A methionine in a loop just past the end of a strand was the most distinctive residue of this site, with several binder residues gathered around it. The target was a carboxypeptidase family protein from Bacillota, possibly just one domain of it, and the design was a 92-residue minibinder. Every structure and outcome here came from computation, and none from a bench measurement.

Target sequence: MSYILSASSVQMPTTMEQDQLAVDLGITEVEGVVVHGKITDGENAEPIEGAIVKAFFTNPNTEELEGLTHTFSGCDGNYMLYIPPTVEIDDSENPGQKIDYPLAGKEIIIQAVGAENIGDPYECPEVPT

Starting binder: GDDDDYIRIRANIRNEATGATMTLRLRIPRAFPRDPGARLVFDVLADRTPDGVALLGVKARLADAPPEDAAGRRRLTFDARDQPEELAALLR

Structure prediction before any mutation:
């Protein structure tokens, strides 16, 4: 079973005296799937932090790969992607209109591009002691 | 640890179908928002593998994040694999 959040947000503190916030996040069951894995260096099996992990499908109208979504690998190399049950593509029979193309049973291509020197560090969650 | 450099977020996660809940404690660098009062948006993914392993990932981003390549540097990722019993109960 896969679950996804409906969007939730929180306003950051405007003063230095506040150092603590609470946020409520609801999750619901979804028809799509979560793809997960670990990105490692092929030579030494070390985890790669900050790799860009992209998902693609083949558009049946163009027969070319198109991007669905992306994420970044975490400090231990792990990633999670949500693949929705459908994606909008052009309706070849009605130009200017869109149709929902089902992704169930279709091949989804996952590609990882290694970490680049792009700046800010990734932070892993800490377990309170 | 230098706790003055972080803002602590207590994320209360609720399974809307069952009412089960779980708490994650997240630490966001105080410098992560560019401006005071910036808004964070949270995305949560959770899954239960066929062999019963529960997974949960939480991502935080700025609501006003710049274009995609720059925005990648303004994301934080957390997971809950060190809380497996609570996570299994959340996803039941």
């Amino acid at each position: 079973m896969s679950y996804i959040l409906s969007a939730s947000s929180v306003q950051m503190p405007t003063t230095m005296e506040q150092d603590q916030l609470a946020v409520d996040l609801g999750i619901t069951e979804v028809e799509g799937v979560v793809v997960h894995g670990k990105i490692t260096d092929g030579e030494n099996a070390e985890p790669i932090e900050g790799a860009i992990v992209k998902a693609f499908f083949t558009n049946p109208n163009t027969e070319e790969l198109e991007g669905l979504t992306h994420t970044f690998s975490g400090c231990d190399g792990n990633y999670m992607l949500y693949i929705p049950p459908t994606v909008e593509i052009d309706d070849s029979e009605n130009p200017g209109q869109k149709i929902d193309y089902p992704l169930a049973g279709k091949e989804i291509i996952i590609q990882a591009v290694g970490a680049e020197n792009i700046g800010d560090p990734y932070e892993c969650p800490e377990v309170p002691t | 640890g230098d706790d003055d450099d972080y803002i602590r977020i207590r994320a209360n996660i609720r399974n809307e179908a069952t009412g089960a809940t779980m708490t994650l404690r997240l630490r966001i660098p105080r410098a992560f928002p560019r401006d005071p009062g910036a808004r964070l948006v949270f995305d949560v993914l959770a899954d239960r593998t066929p062999d019963g392993v529960a997974l949960l990932g939480v991502k935080a981003r700025l609501a006003d994040a710049p274009p995609e390549d720059a925005a990648g540097r303004r994301r934080l990722t957390f997971d809950a694999r060190d809380q497996p019993e609570e996570l299994a109960a959340l996803l039941r």

That methionine was the target's M12. At the start, the binder's first strand paired with the target backbone from D19 to I27, and its third strand paired along Y3 to V10. Other binder residues reached the target's M80 and its C-terminal tail. Each mutant was compared with the template, meaning the best design up to that point.

It seemed from the prediction that R39I, placed in the template, was inconsequential for binding. The binder's R39, on the third strand, had hydrogen bonded to the target's S9. Isoleucine cannot make that side-chain bond and rested against the target's Q11 instead, so the bond was probably dispensable or its loss was offset. The template stayed as it was.

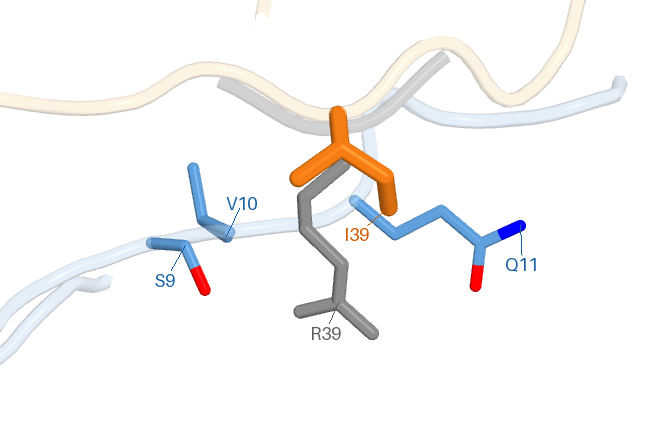
R39I beside the target's S9, V10 and Q11, with the old side chain gray, the new one orange and target residues blue. These views use one predicted model apiece and draw its polar contacts as dashes; the discussion ignores those that don't recur across predictions.

Should A11M/E16H be adopted, the target was predicted to be held about equally tightly. The binder's M11 reached the target's L25, which alanine had only grazed, but the binder's I13 and V44 lost touch with that same leucine. In the following loop, H16 kept the glutamate's contacts with the target's G26 and T28 and its backbone bond to I27. This looked like an even trade, and neither mutation was kept.

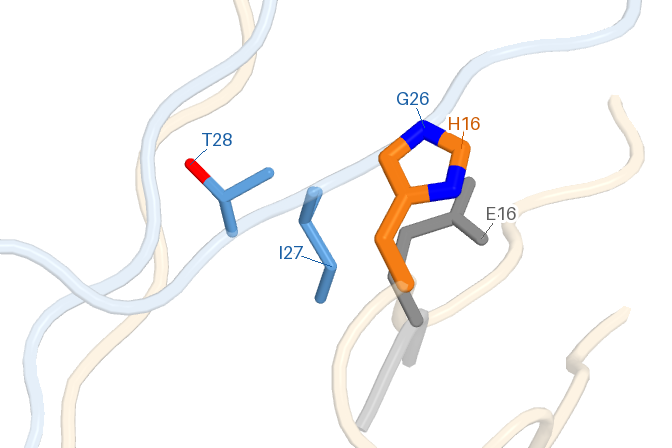
E16H with the target's G26, I27 and T28.

For R10A/A46F, the computed effect on binding was unfavorable. Both binder positions had made backbone hydrogen bonds, R10 with the target's L21 and V23, and A46 with its Y3. The mutant could not be placed reliably, leaving no new contacts to read. A bulky ring at 46 may have crowded the strand pairing, but the two mutations were not separated, and both were dropped.

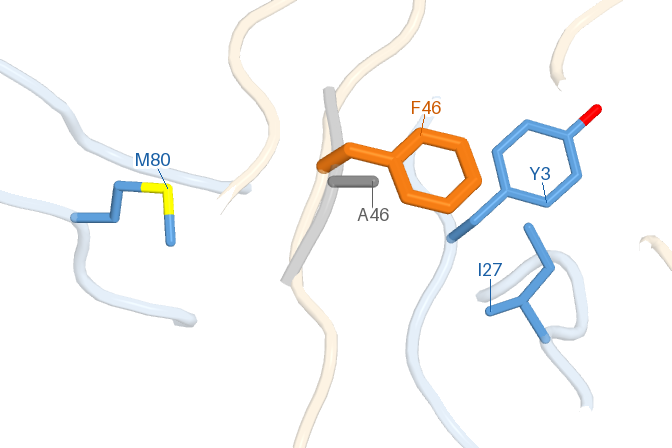
A46F with the target's Y3, I27 and M80.

Introduced into the template, R30P/L56N produced a large loss in predicted binding. The binder's loop residue R30 had lain against the target's M16 and hydrogen bonded to the backbone of Q18, while L56, on the fourth strand, only brushed the target's M80. No trustworthy complex emerged. Proline lacks arginine's reach and hydrogen-bond donors, and asparagine is a poor substitute for a hydrophobic strand residue, so either could have contributed. The pair was discarded.

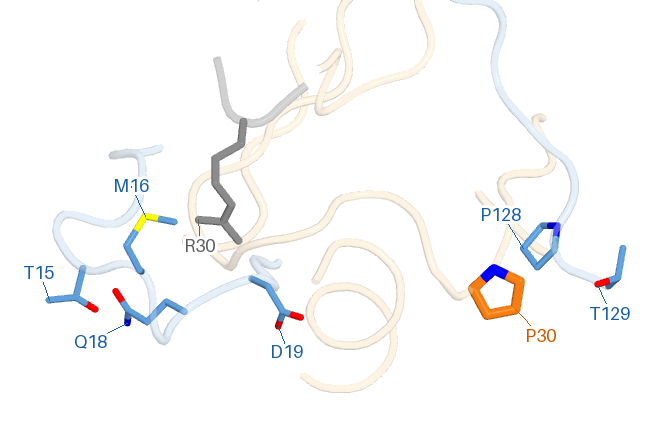
R30P, laid onto the template's pose, with the target's M16, Q18, D19 and P128.

In the N15M/L56N mutant, the binder's modelled hold on the target was far weaker. The binder's N15 had made only glancing contact with the target's Y3 and I27, and again the binding geometry was uncertain. L56N was common to this mutant and the last, which made it a suspect, perhaps because the leucine supported the binder's own fold. It was never tested alone, however. The starting design remained the template.

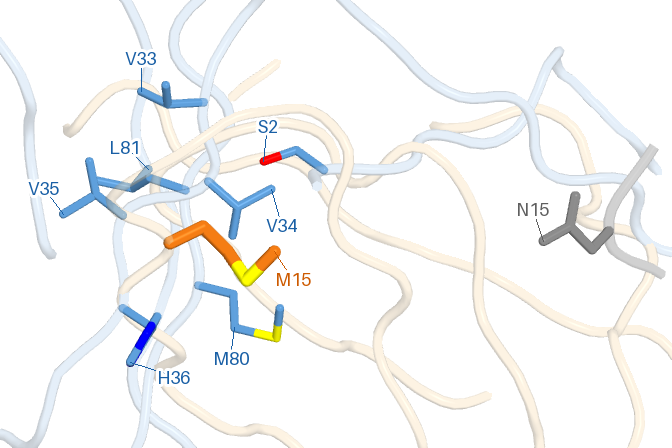
N15M, laid onto the template's pose, with the target's S2, V34, H36 and M80.

Modelling I7L/F78W suggested better binding to the target. On the binder's first strand, L7 kept the isoleucine's contacts with the target's M12, P13 and L21 and added D19 and Q20. On the fifth strand, F78 had skimmed the target's tail, and W78 made no consistent contact. Leucine, which branches farther from the backbone, may have fitted the surface beside M12 better, though an indirect contribution from tryptophan could not be excluded. This mutant became the template.

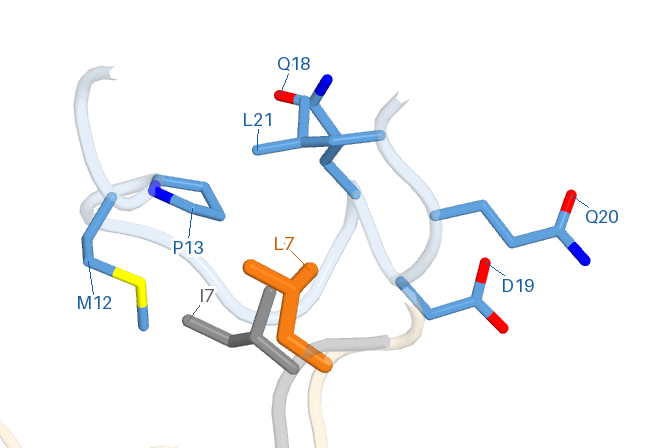
I7L among the target's M12, P13, D19, Q20 and L21.

R10I appeared to make little difference to predicted binding. The binder's I10 preserved both backbone pairings, with the target's L21 and V23, while its side chain touched Q20 in place of A22. Isoleucine suits a strand, and the main chain seemed to matter more here than the positive charge. The template kept its arginine.

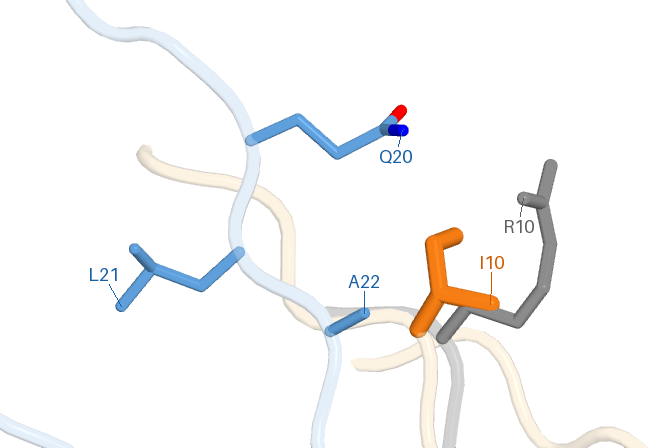
R10I opposite the target's Q20, L21 and A22.

With R73W adopted, the target was expected to be held far more weakly. The binder's R73, in a loop, had rested against the target's F72 and I118, and the tryptophan mutant had no dependable placement. A rigid, bulky ring may have been unable to go where the flexible, charged chain had gone, but no new contacts were available to confirm it. R73 was retained.

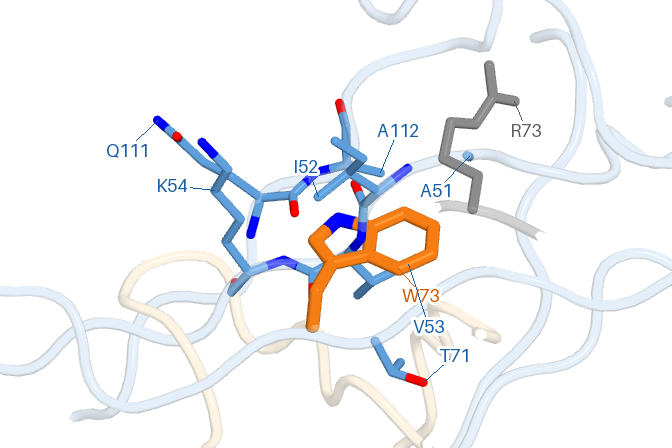
R73W, laid onto the template's pose, with the target's V53, K54, T71 and Q111.

The predicted effect of L91A on binding was strongly unfavorable. The binder's L91, in the C-terminal helix, had sat against the target's Y3 and bonded to it through the backbone. Alanine kept no stable contact, and the binder shifted. Its V44 paired with the target's S6 instead of L5, and its L45 left the target's I4. The leucine probably helped hold the third strand in register by anchoring this end of the interface, and it stayed.

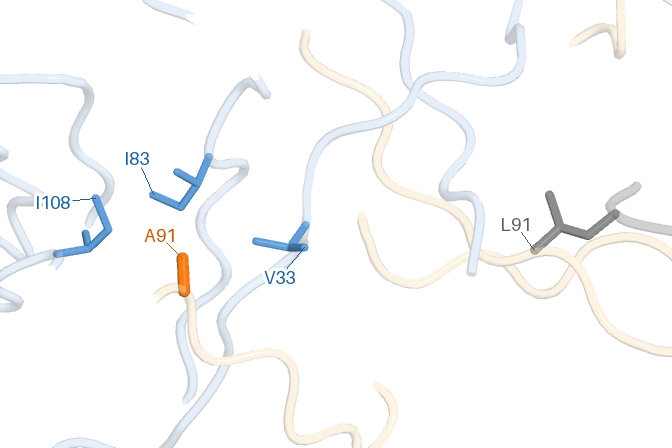
L91A, with the old binder laid onto the new pose, and the target's V33, I83 and I108.

Added to the template, N12E/I13F brought a large drop in computed binding. The binder's N12 had paired with the target's V23 and L25 and hydrogen bonded to D24, while I13 lay against the target's L25 and I27. The mutant's position was unresolved. Glutamate would put a negative charge beside D24, and phenylalanine might overfill the space by L25, so both were plausible causes. Neither was carried forward.

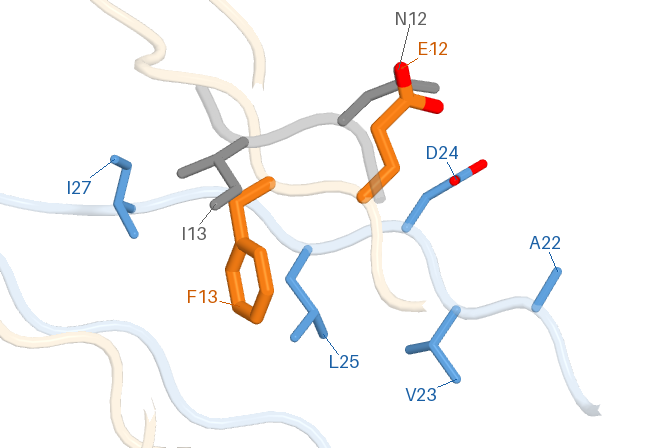
N12E/I13F facing the target's V23, D24, L25 and I27.

In the R10M/A11W mutant, the predicted grip on the target was weaker. The binder's M10 reproduced the arginine's contacts, and W11 pressed against the target's V23 and L25. However, the binder's I13 and F42 both lost L25, and its E16 no longer rested on the target's I27. As with methionine at 11, a larger residue seemed to displace its neighbors from L25, though R10M may have shared the blame. The template was unchanged.

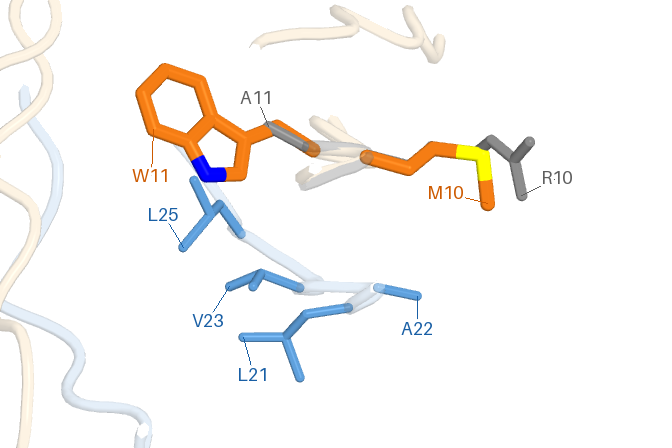
R10M/A11W with the target's L21, A22, V23 and L25.

Evaluating G57Q pointed to better predicted binding. Glycine on the binder's fourth strand had hardly reached the target's M80, whereas glutamine lay against it. The binder's F42 also gained a backbone bond to the target's A7, while a few contacts elsewhere came and went. Glutamine probably filled empty space, and it is also a better strand former than glycine. This mutant became the template.

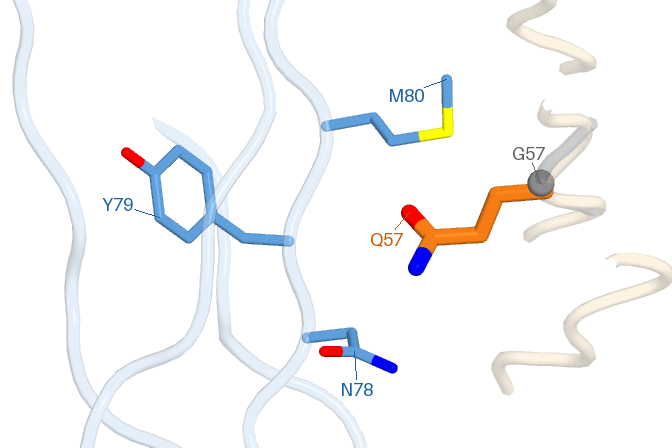
G57Q beside the target's N78, Y79 and M80.

R39E/Q83R seemed, in the prediction, to be favorable to binding. The binder's E39 hydrogen bonded to the target's S9, as arginine had. In a binder loop, Q83 had made no lasting contact, but R83 bonded to the backbone of the target's last residue, T129. Arginine's length and charge would suit that acidic tail, and position 39 had already looked tolerant, although neither mutation was tested alone. Both went into the template.

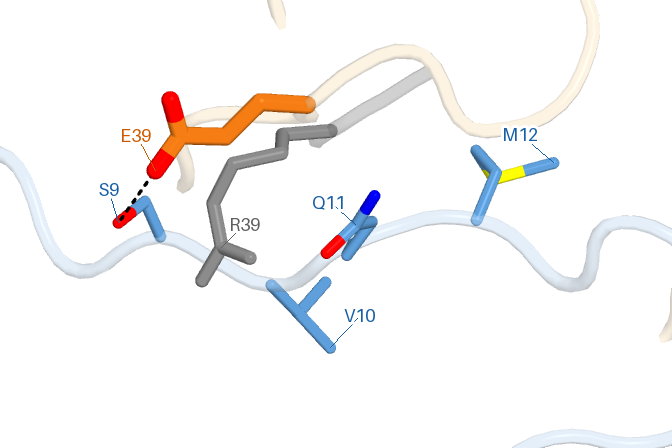
R39E alongside the target's S9, V10, Q11 and M12.

Were L40F/Q57E adopted, the target would be held more weakly, according to the prediction. The binder's F40 kept the leucine's backbone pairing with the target's V10 and its contact with M12, though the binder's P33 lost M12. In this template, Q57 hydrogen bonded to the backbone of the target's N78 and M80 and touched Y79, whereas E57 kept only the contact with M80. Glutamate lacks the amide's donor group, which could explain the lost bonds, but crowding by phenylalanine was also possible. Both were dropped.

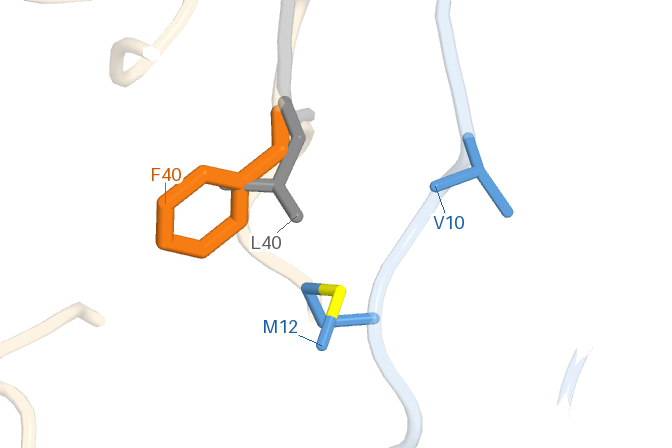
L40F next to the target's V10 and M12.

For R8S/R61L, the modelled effect on binding was unfavorable. The binder's S8 still paired with the backbone of the target's D19 and L21, but the arginine's salt bridge to D19 and its contact with Q20 were gone. The binder's R61, on the fourth strand, had only grazed the target's A7, and L61 made no regular contact. The missing salt bridge was the likelier cause, though not an isolated one. Both arginines stayed.

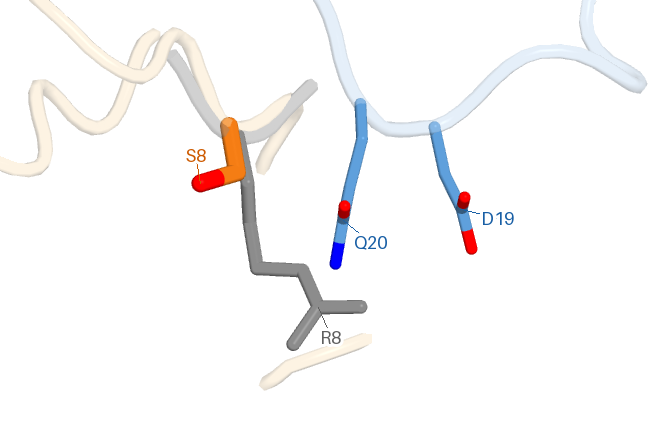
R8S with the target's D19 and Q20.

Placed in the template, R74Y produced a loss in predicted binding. Neither arginine nor tyrosine at this binder loop position made a persistent contact with the target, so the contacts did not explain the result. The mutation was not kept.

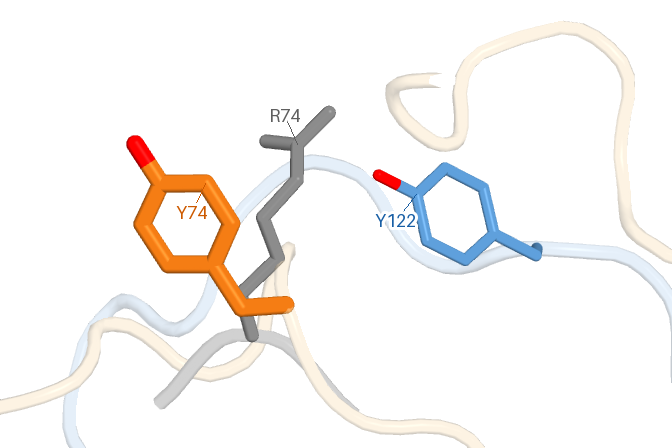
R74Y with the target's Y122.

The best design overall carried I7L/R39E/G57Q/F78W/Q83R. It was predicted to bind far better than the starting design, with a confidently modelled interface.

Final binder: GDDDDYLRIRANIRNEATGATMTLRLRIPRAFPRDPGAELVFDVLADRTPDGVALLQVKARLADAPPEDAAGRRRLTWDARDRPEELAALLR

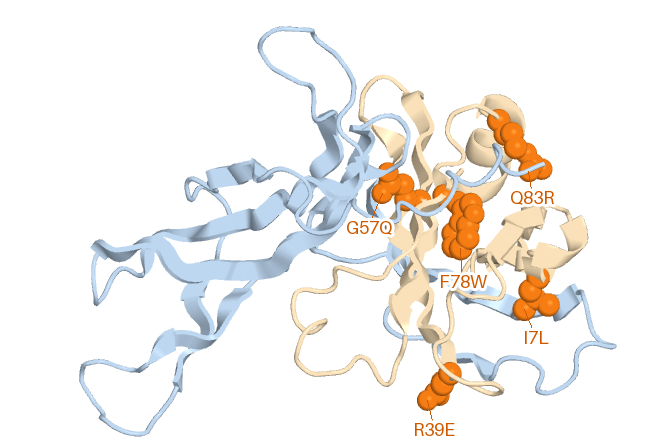
The whole final complex, with the target pale blue, the binder pale orange and the side chains that differ from the start as orange spheres.

Taken together, the predictions favored a binder that paired strands with both of the target's segments, M1 to V10 and D19 to I27. Around that backbone they favored medium-sized hydrophobic residues, with the binder's L7 and L40 by the target's M12, I13 by its L25 and I27, and L91 against its Y3. The favored polar residues were the binder's R8 for the target's D19, N12 for D24, Q57 for the backbone around M80, and R83 for the end of the tail. Of these preferences, only L91 and Q57 were isolated by single mutations. Binder positions 10 and 39 each accepted isoleucine with little predicted change.

The predictions argued against shortening the binder's L91 or replacing its R73 or R74 with the aromatics tried. More tentatively, since the evidence came from paired mutations, they disfavored large rings at binder positions 11, 13, 40 and 46, glutamate at 12 or 57, serine at 8, proline at 30 and asparagine at 56.